Mutating a nanobody against a heavy metal-associated domain-containing protein

The target was a heavy metal-associated domain-containing protein from Pigmentibacter.

Target sequence: MFEKLKELFKKDSIENVSVFTLNIEGMNCNSCVNKISKELNSVRVISKYSVFLDKKLVVIEIKDENKIDEVINVINNLGYKVKLLN

Starting nanobody, numbered sequentially along the chain: QVQLVESGGGLVQAGGSLRLSCAASGFTSSRQIVHWYRQAPGKEREWVAAIYLINGRTHYADSVKGRFTISRDNAKNTVYLQMNSLKPEDTAVYYCNVLEYAGRAYGDDYWGQGTQVTVSS

Modelled complex:
Amino acid sequence: MFEKLKELFKKDSIENVSVFTLNIEGMNCNSCVNKISKELNSVRVISKYSVFLDKKLVVIEIKDENKIDEVINVINNLGYKVKLLN
Amino acid sequence: QVQLVESGGGLVQAGGSLRLSCAASGFTSSRQIVHWYRQAPGKEREWVAAIYLINGRTHYADSVKGRFTISRDNAKNTVYLQMNSLKPEDTAVYYCNVLEYAGRAYGDDYWGQGTQVTVSS
Repeated sequence: MFEKLKELFKKDSIENVSVFTLNIEGMNCNSCVNKISKELNSVRVISKYSVFLDKKLVVIEIKDENKIDEVINVINNLGYKVKLLN
Repeated sequence: QVQLVESGGGLVQAGGSLRLSCAASGFTSSRQIVHWYRQAPGKEREWVAAIYLINGRTHYADSVKGRFTISRDNAKNTVYLQMNSLKPEDTAVYYCNVLEYAGRAYGDDYWGQGTQVTVSS
């Protein structure tokens, strides 16, 4: 009984997500942010993200860390050079 | 709005240690990444270390791996940088930086005013 309650509280845990910081070379303007945001909004494994335009960074919280290369490729295909910083 | 105050800098001999503190009003969110940066005179600001508050993962620049440790104390809303085996090339102003990624297209970032570390040979 207590083990089932422990599993319910464990499901509220944030530890089943991974967070990556990406450097986005060429992201220089709000229209760049809009293009990148549109693509990221369609990636289902992303739970949260934010763009830091002045730093040329995107921070991505992802449910399946094995999919980070897919995210990088999506941004690369828009014409940006992406470097994983962590 | 997050306000950051760095402390713990000073003058130390090569081989010595210092512990820097970054006290914040807003380390209550798990969706923050705390960085340490440093800037030596006449040089560009360089990244030193990071702690991801959501899971406690840490990362370090190659130049400080094995010598520096970033950690947190959630009860005090404080992130630390323990600096051991200091070298003259570690001399710089050290800055605390917080990135808040709360899930919208534009995140927020905050900087402290910096704390001076001087390592004498």

Nothing here was measured; all structures and effects on binding were predicted.

The first mutant changed G to L at position 107, in the binder's CDR3 loop. On this prediction, the mutation would make binding far weaker than in the starting design. The glycine had formed a backbone-to-backbone hydrogen bond with target V51, whereas the mutant could not be placed reliably on the target. Backbones that approach this closely probably leave little room for a side chain. Glycine was kept.

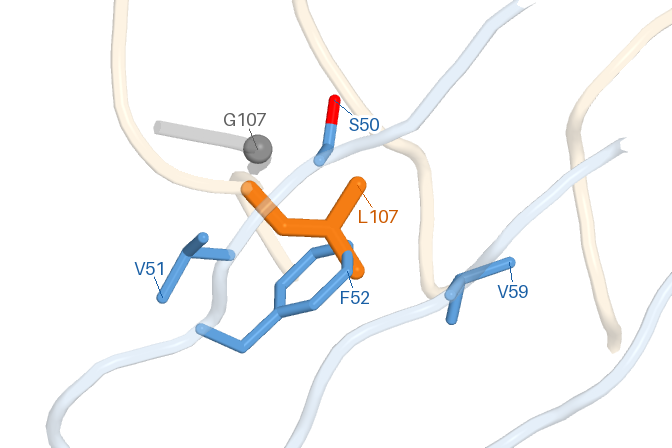
G to L at position 107, laid onto the earlier design's pose, with the old residue in gray, the new in orange and target S50, V51, F52 and V59 in blue. Dashes in these pictures mark polar contacts in a single prediction; the text follows the consensus of the predictions, so the two can differ.

Once Y was changed to H at position 52, in CDR2, the predicted interaction stayed about the same. Tyrosine had rested against target V19 and N86 and hydrogen-bonded to T21, while histidine kept only the V19 contact. Elsewhere, binder N55 gained a hydrogen bond to the backbone of target V17, and binder R57 a salt bridge with target E65, which may have offset the losses. Tyrosine stayed.

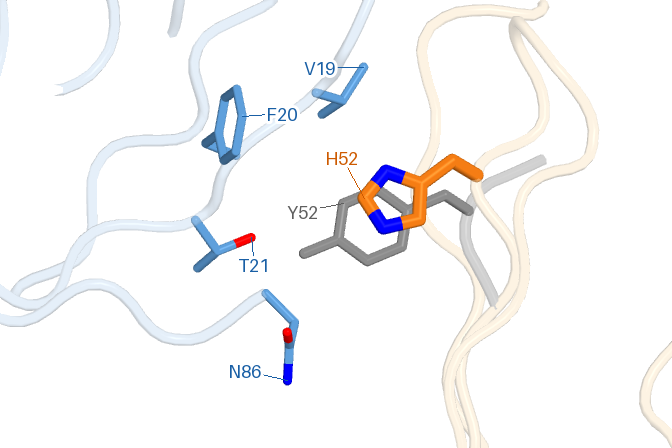
Y to H at position 52, beside target V19, F20, T21 and N86.

When N was changed to Q at position 97, at the base of CDR3, binding was expected to persist much as before. Both amides only grazed target K55, so the extra methylene group of glutamine apparently reached nothing useful. The mutation was not carried forward.

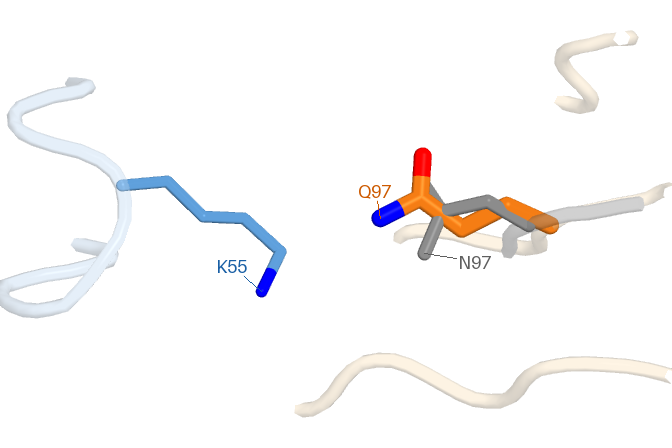
N to Q at position 97, near target K55.

The next mutant combined three CDR3 mutations: R to G at position 104, A to P at position 105 and D to Q at position 108. It was predicted to outperform the best design so far. Binder residue 104 gave up a backbone hydrogen bond to target S50, residue 105 kept its backbone pairing with target V51, and residue 108 still only brushed target F52. These contacts did not explain the gain. Proline may have stiffened the loop in a useful shape, but no single mutation could be credited. All three were carried forward.

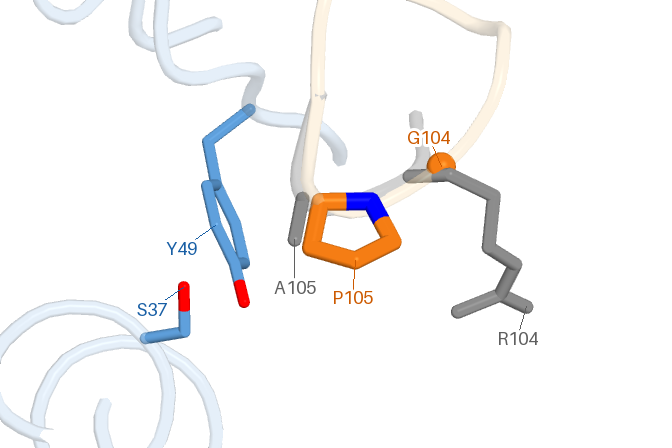
A to P at position 105 and R to G at position 104, with target S37 and Y49.

Another CDR3 mutant changed Y to F at position 101. On this prediction, the mutation would make binding weaker. Tyrosine had lain against target V19, K48, V59 and E61 and hydrogen-bonded to E61. Phenylalanine contacted target V19, F52 and V59 but lost both charged neighbours. Since the two side chains differ only by a hydroxyl, that group probably tied the ring to the polar edge of a hydrophobic patch. Tyrosine was retained.

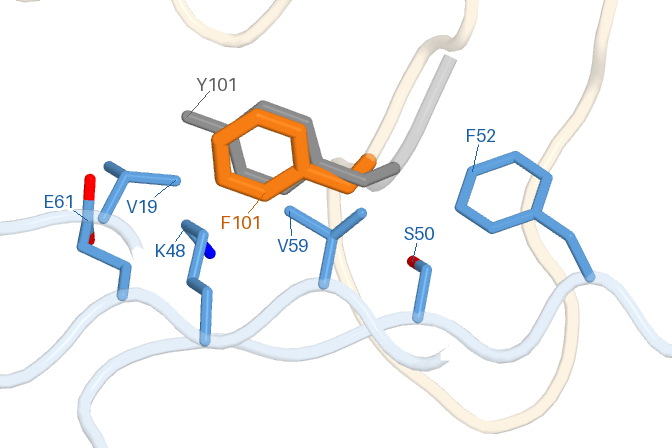
Y to F at position 101, among target V19, K48, F52, V59 and E61.

Once G was changed back to R at position 104, the modelled interaction was preserved at about the level of the best design so far. Glycine had only skimmed target Y49 and S50. Arginine leaned on Y49, and binder P105 gained contact with target V33, without a clear benefit. This reversal suggested that the triple mutant owed its advantage mainly to P105, Q108 or both. Glycine remained.

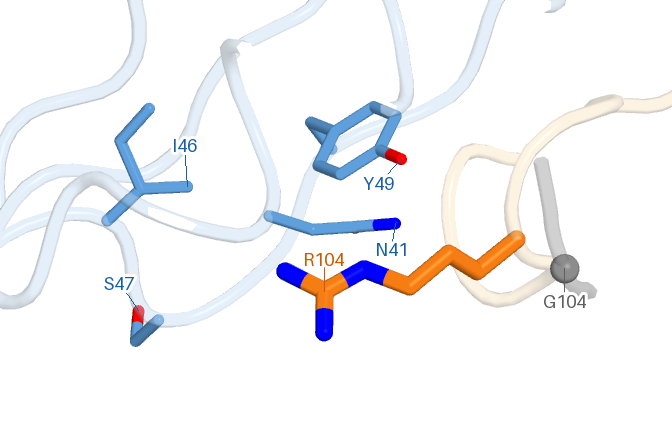
G to R at position 104, near target N41, I46, S47 and Y49.

When L was changed to I at position 99, in CDR3, the hold on the target was expected to weaken. Leucine had reached both F52 and K55 of the target, while isoleucine reached only F52. The two are equal in size, but isoleucine branches nearer the backbone, so shape probably mattered here as well as hydrophobicity. Leucine was kept.

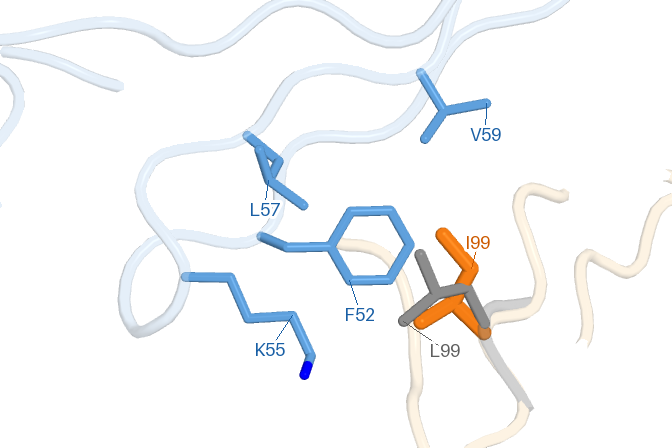
L to I at position 99, with target F52, K55, L57 and V59.

The mutant with E to M at position 100 roughly matched the best design so far in predicted binding. This CDR3 residue lay at the margin of the interface, where glutamate had faint contact with target F52 and methionine with S50 and F52. Trading a negative charge for a flexible nonpolar chain added no firm contact, and the mutation was set aside.

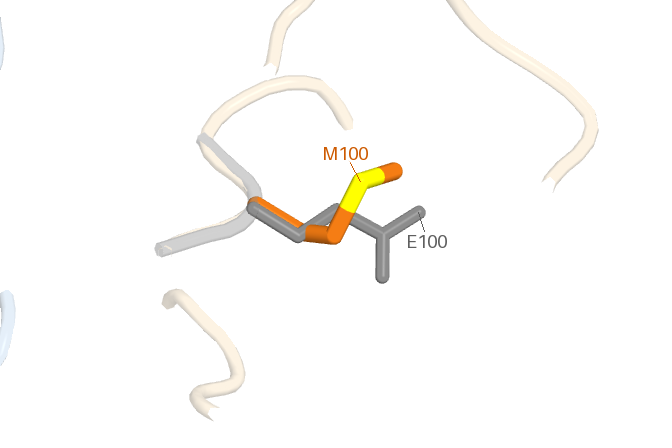
E to M at position 100, with no target residue close enough to be drawn.

The following mutant changed G to Y at position 107. On this prediction, the mutation would make binding far weaker. In place of the close backbone pairing between glycine and target V51, there was no dependable binding arrangement. An aromatic ring thus fared like the aliphatic leucine, supporting the inference that this site had no space for bulk. Glycine again stayed.

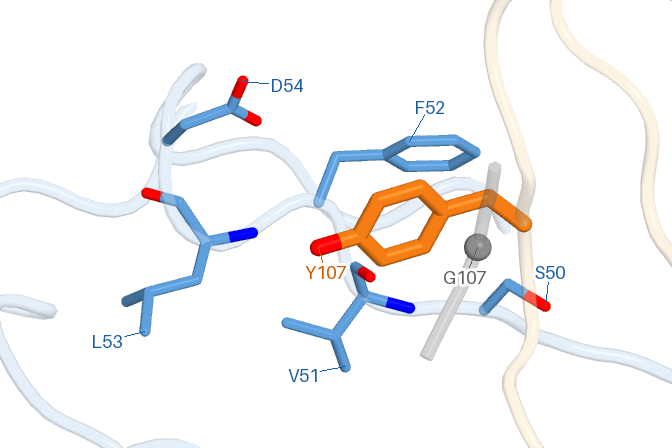
G to Y at position 107, laid onto the earlier design's pose beside target S50, V51, F52, L53 and D54.

Once E was changed to V at position 100, the predicted interaction was strengthened. Valine made only glancing contact with target S50 and F52, much as methionine had, so the contacts offered no explanation. Nor did loss of the charge suffice, since methionine had removed it too. Valine's branched side chain favors an extended backbone and may have steadied the stretch between binder L99 and Y101. This mutant became the best design so far.

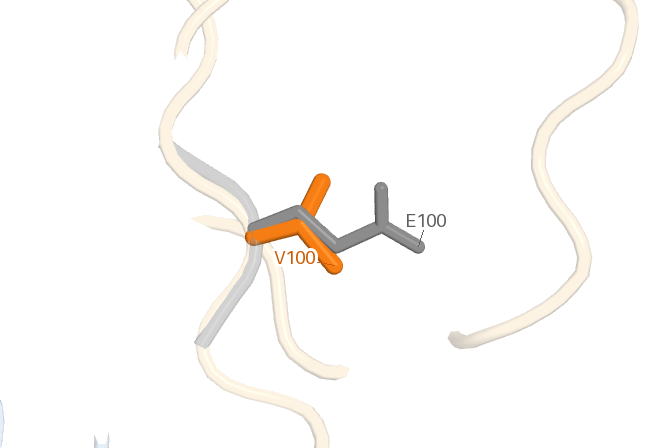
E to V at position 100, with no target residue near enough to show.

When P was changed to V at position 105, binding was expected to weaken sharply. Proline had shared a backbone hydrogen bond with target V51, but the valine mutant had no trustworthy placement on the target. The extended backbone that valine prefers may have suited this part of CDR3 poorly. Proline was retained.

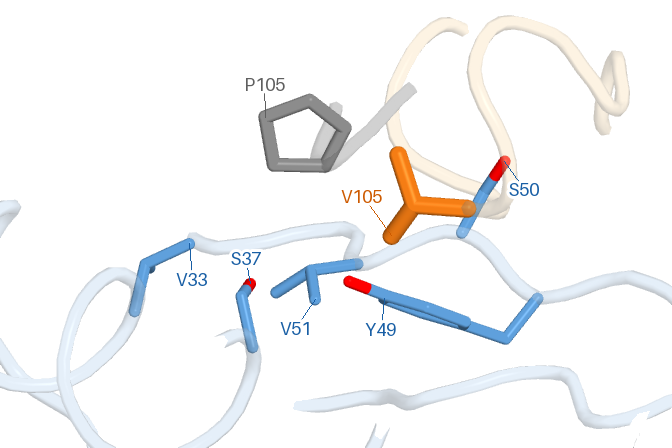
P to V at position 105, laid onto the earlier design's pose near target V33, S37, Y49 and V51.

The mutant with P to I at position 105 fell far below the best design so far in predicted binding. Again no credible complex emerged in which to follow the bond to target V51. Isoleucine, like valine, branches at its first side-chain carbon and may have distorted or crowded the loop in the same way. It was discarded.

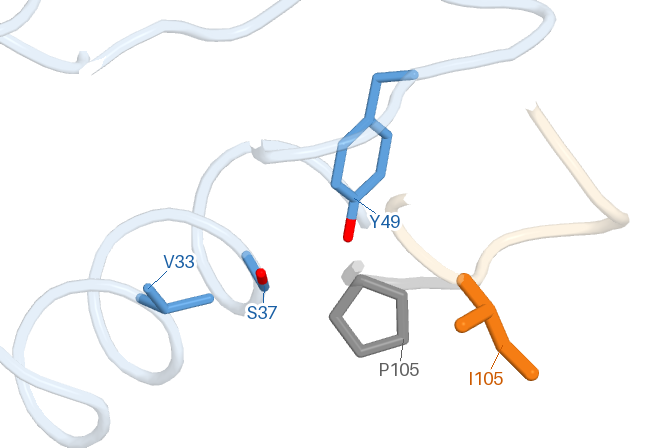
P to I at position 105, laid onto the earlier design's pose near target V33, S37 and Y49.

A further mutant changed P to S at position 105. On this prediction, the mutation would make binding far weaker. The arrangement that had paired proline with target V51 gave way to an uncertain one. Bulk could hardly be the cause, since serine is close in size to the starting alanine. Its hydroxyl may have been unwelcome here, although there were no reliable contacts to confirm this. Proline stayed.

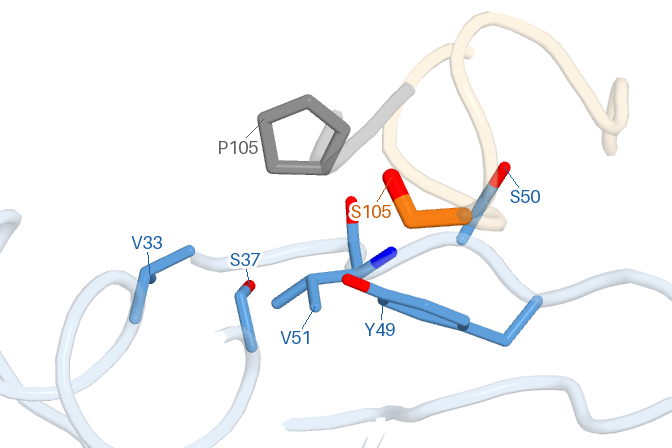
P to S at position 105, laid onto the earlier design's pose near target V33, S37, Y49 and V51.

Once A was changed to G at position 102, in CDR3, the modelled interaction was strengthened. Alanine had scarcely met target K48 and S50. Glycine formed a backbone hydrogen bond to target S50, and binder G104 gained one to the same residue. Removing the methyl group probably let the loop bend closer to the target strand. The mutation joined the best design so far.

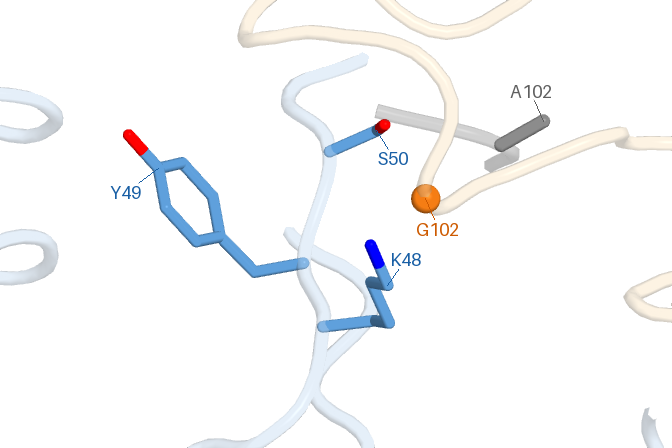
A to G at position 102, beside target K48, Y49 and S50.

When F to I at position 27, Y to G at position 52 and Y to H at position 101 were applied together, one in each CDR, binding was expected to weaken greatly. Binder F27 had only grazed target L8, but Y52 had engaged target V19, T21 and N86, and Y101 had covered the patch around target V59 and bonded to E61. The mutant could not be positioned with confidence. Losing both tyrosines was a plausible cause, though the three effects could not be separated. None of the mutations was kept.

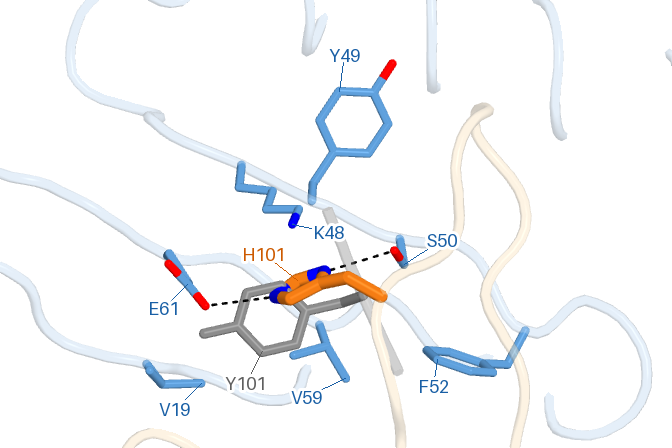
Y to H at position 101, with target V19, K48, F52, V59 and E61.

The mutant with Y to R at position 52 was predicted to stand about level with the best design so far. Arginine lost the hydrogen bond to target T21 but still lay against V19, and it bonded to the target backbone at V19 and N86. Binder I33 and W47 also gained contacts with target V19 and N86, respectively. A long chain with a polar tip could apparently stand in for tyrosine, but tyrosine was retained.

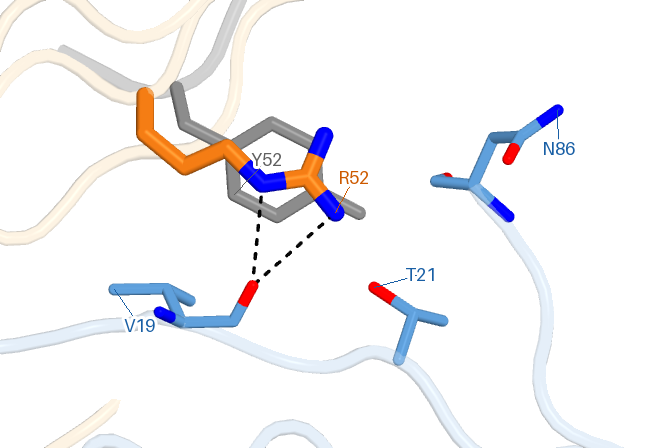
Y to R at position 52, beside target V19, T21 and N86.

In CDR1, a mutant changed S to I at position 29. On this prediction, the mutation would make binding little different. Serine had lightly touched target L8, and isoleucine found no lasting partner. Elsewhere, binder I54 gained a backbone hydrogen bond with target E15 and binder Y52 settled against target N86, while binder R31 lost its packing with target K48 yet remained near that like charge. These shifts may have cancelled out, and serine stayed.

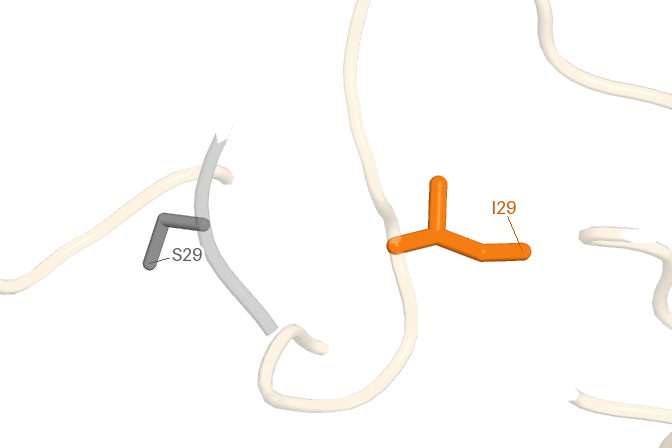
S to I at position 29, with the old binder laid onto the new pose and no target residue close enough to be drawn.

Once P was changed to G at position 105, the predicted interaction was largely preserved. Glycine kept the backbone bond with target V51 and added one to Y49. Binder G102 and G103 gained backbone bonds to target Y49 and S50, respectively, but binder G104 and N55 lost their bonds to the target, and Y101 no longer met target K48. Position 105 therefore did not strictly require a rigid ring, at least in this glycine-rich loop. Proline was kept.

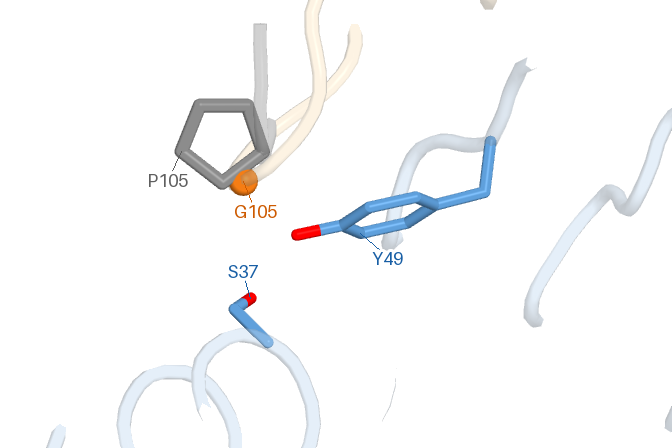
P to G at position 105, near target S37 and Y49.

The best design overall carried E to V at position 100, A to G at position 102, R to G at position 104, A to P at position 105 and D to Q at position 108, all in CDR3. It was predicted to bind far better than the starting nanobody, and its interface was modelled with confidence.

Final sequence: QVQLVESGGGLVQAGGSLRLSCAASGFTSSRQIVHWYRQAPGKEREWVAAIYLINGRTHYADSVKGRFTISRDNAKNTVYLQMNSLKPEDTAVYYCNVLVYGGGPYGQDYWGQGTQVTVSS

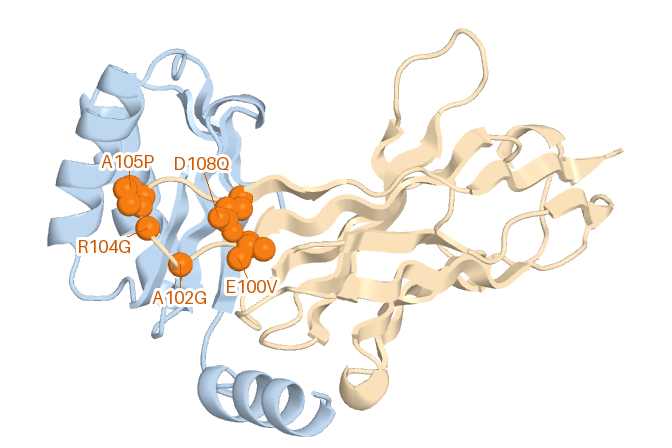
The whole final complex, with the target in pale blue, the binder in pale orange and the side chains that differ from the start as orange spheres.

Against this target, the predictions favored a CDR3 that laid its backbone along the strand containing target S50 and V51. That meant glycine at binder positions 102 and 107 and proline or glycine at 105, where the starting alanine had also supported the pairing. Valine was preferred at 100, perhaps for its effect on loop shape. Among the binder's contacting side chains, the predictions favored leucine at 99 against target F52 and K55, and tyrosine at 101, with its ring on target V19 and V59 and its hydroxyl toward E61.

Binder position 52 accepted tyrosine, histidine or arginine, all able to lie against target V19, and the single mutations at 29, 97 and 104 mattered little. The salt bridges from binder R31 to target E61 and from binder D109 to target K55 remained in the final model, as did the contacts of binder Y106 with target N30 and V33, though none was tested by mutation. The predictions argued against isoleucine at 99 and loss of the hydroxyl at 101, and most strongly against bulk at 107, valine, isoleucine or serine at 105, and the combined replacement of binder F27, Y52 and Y101.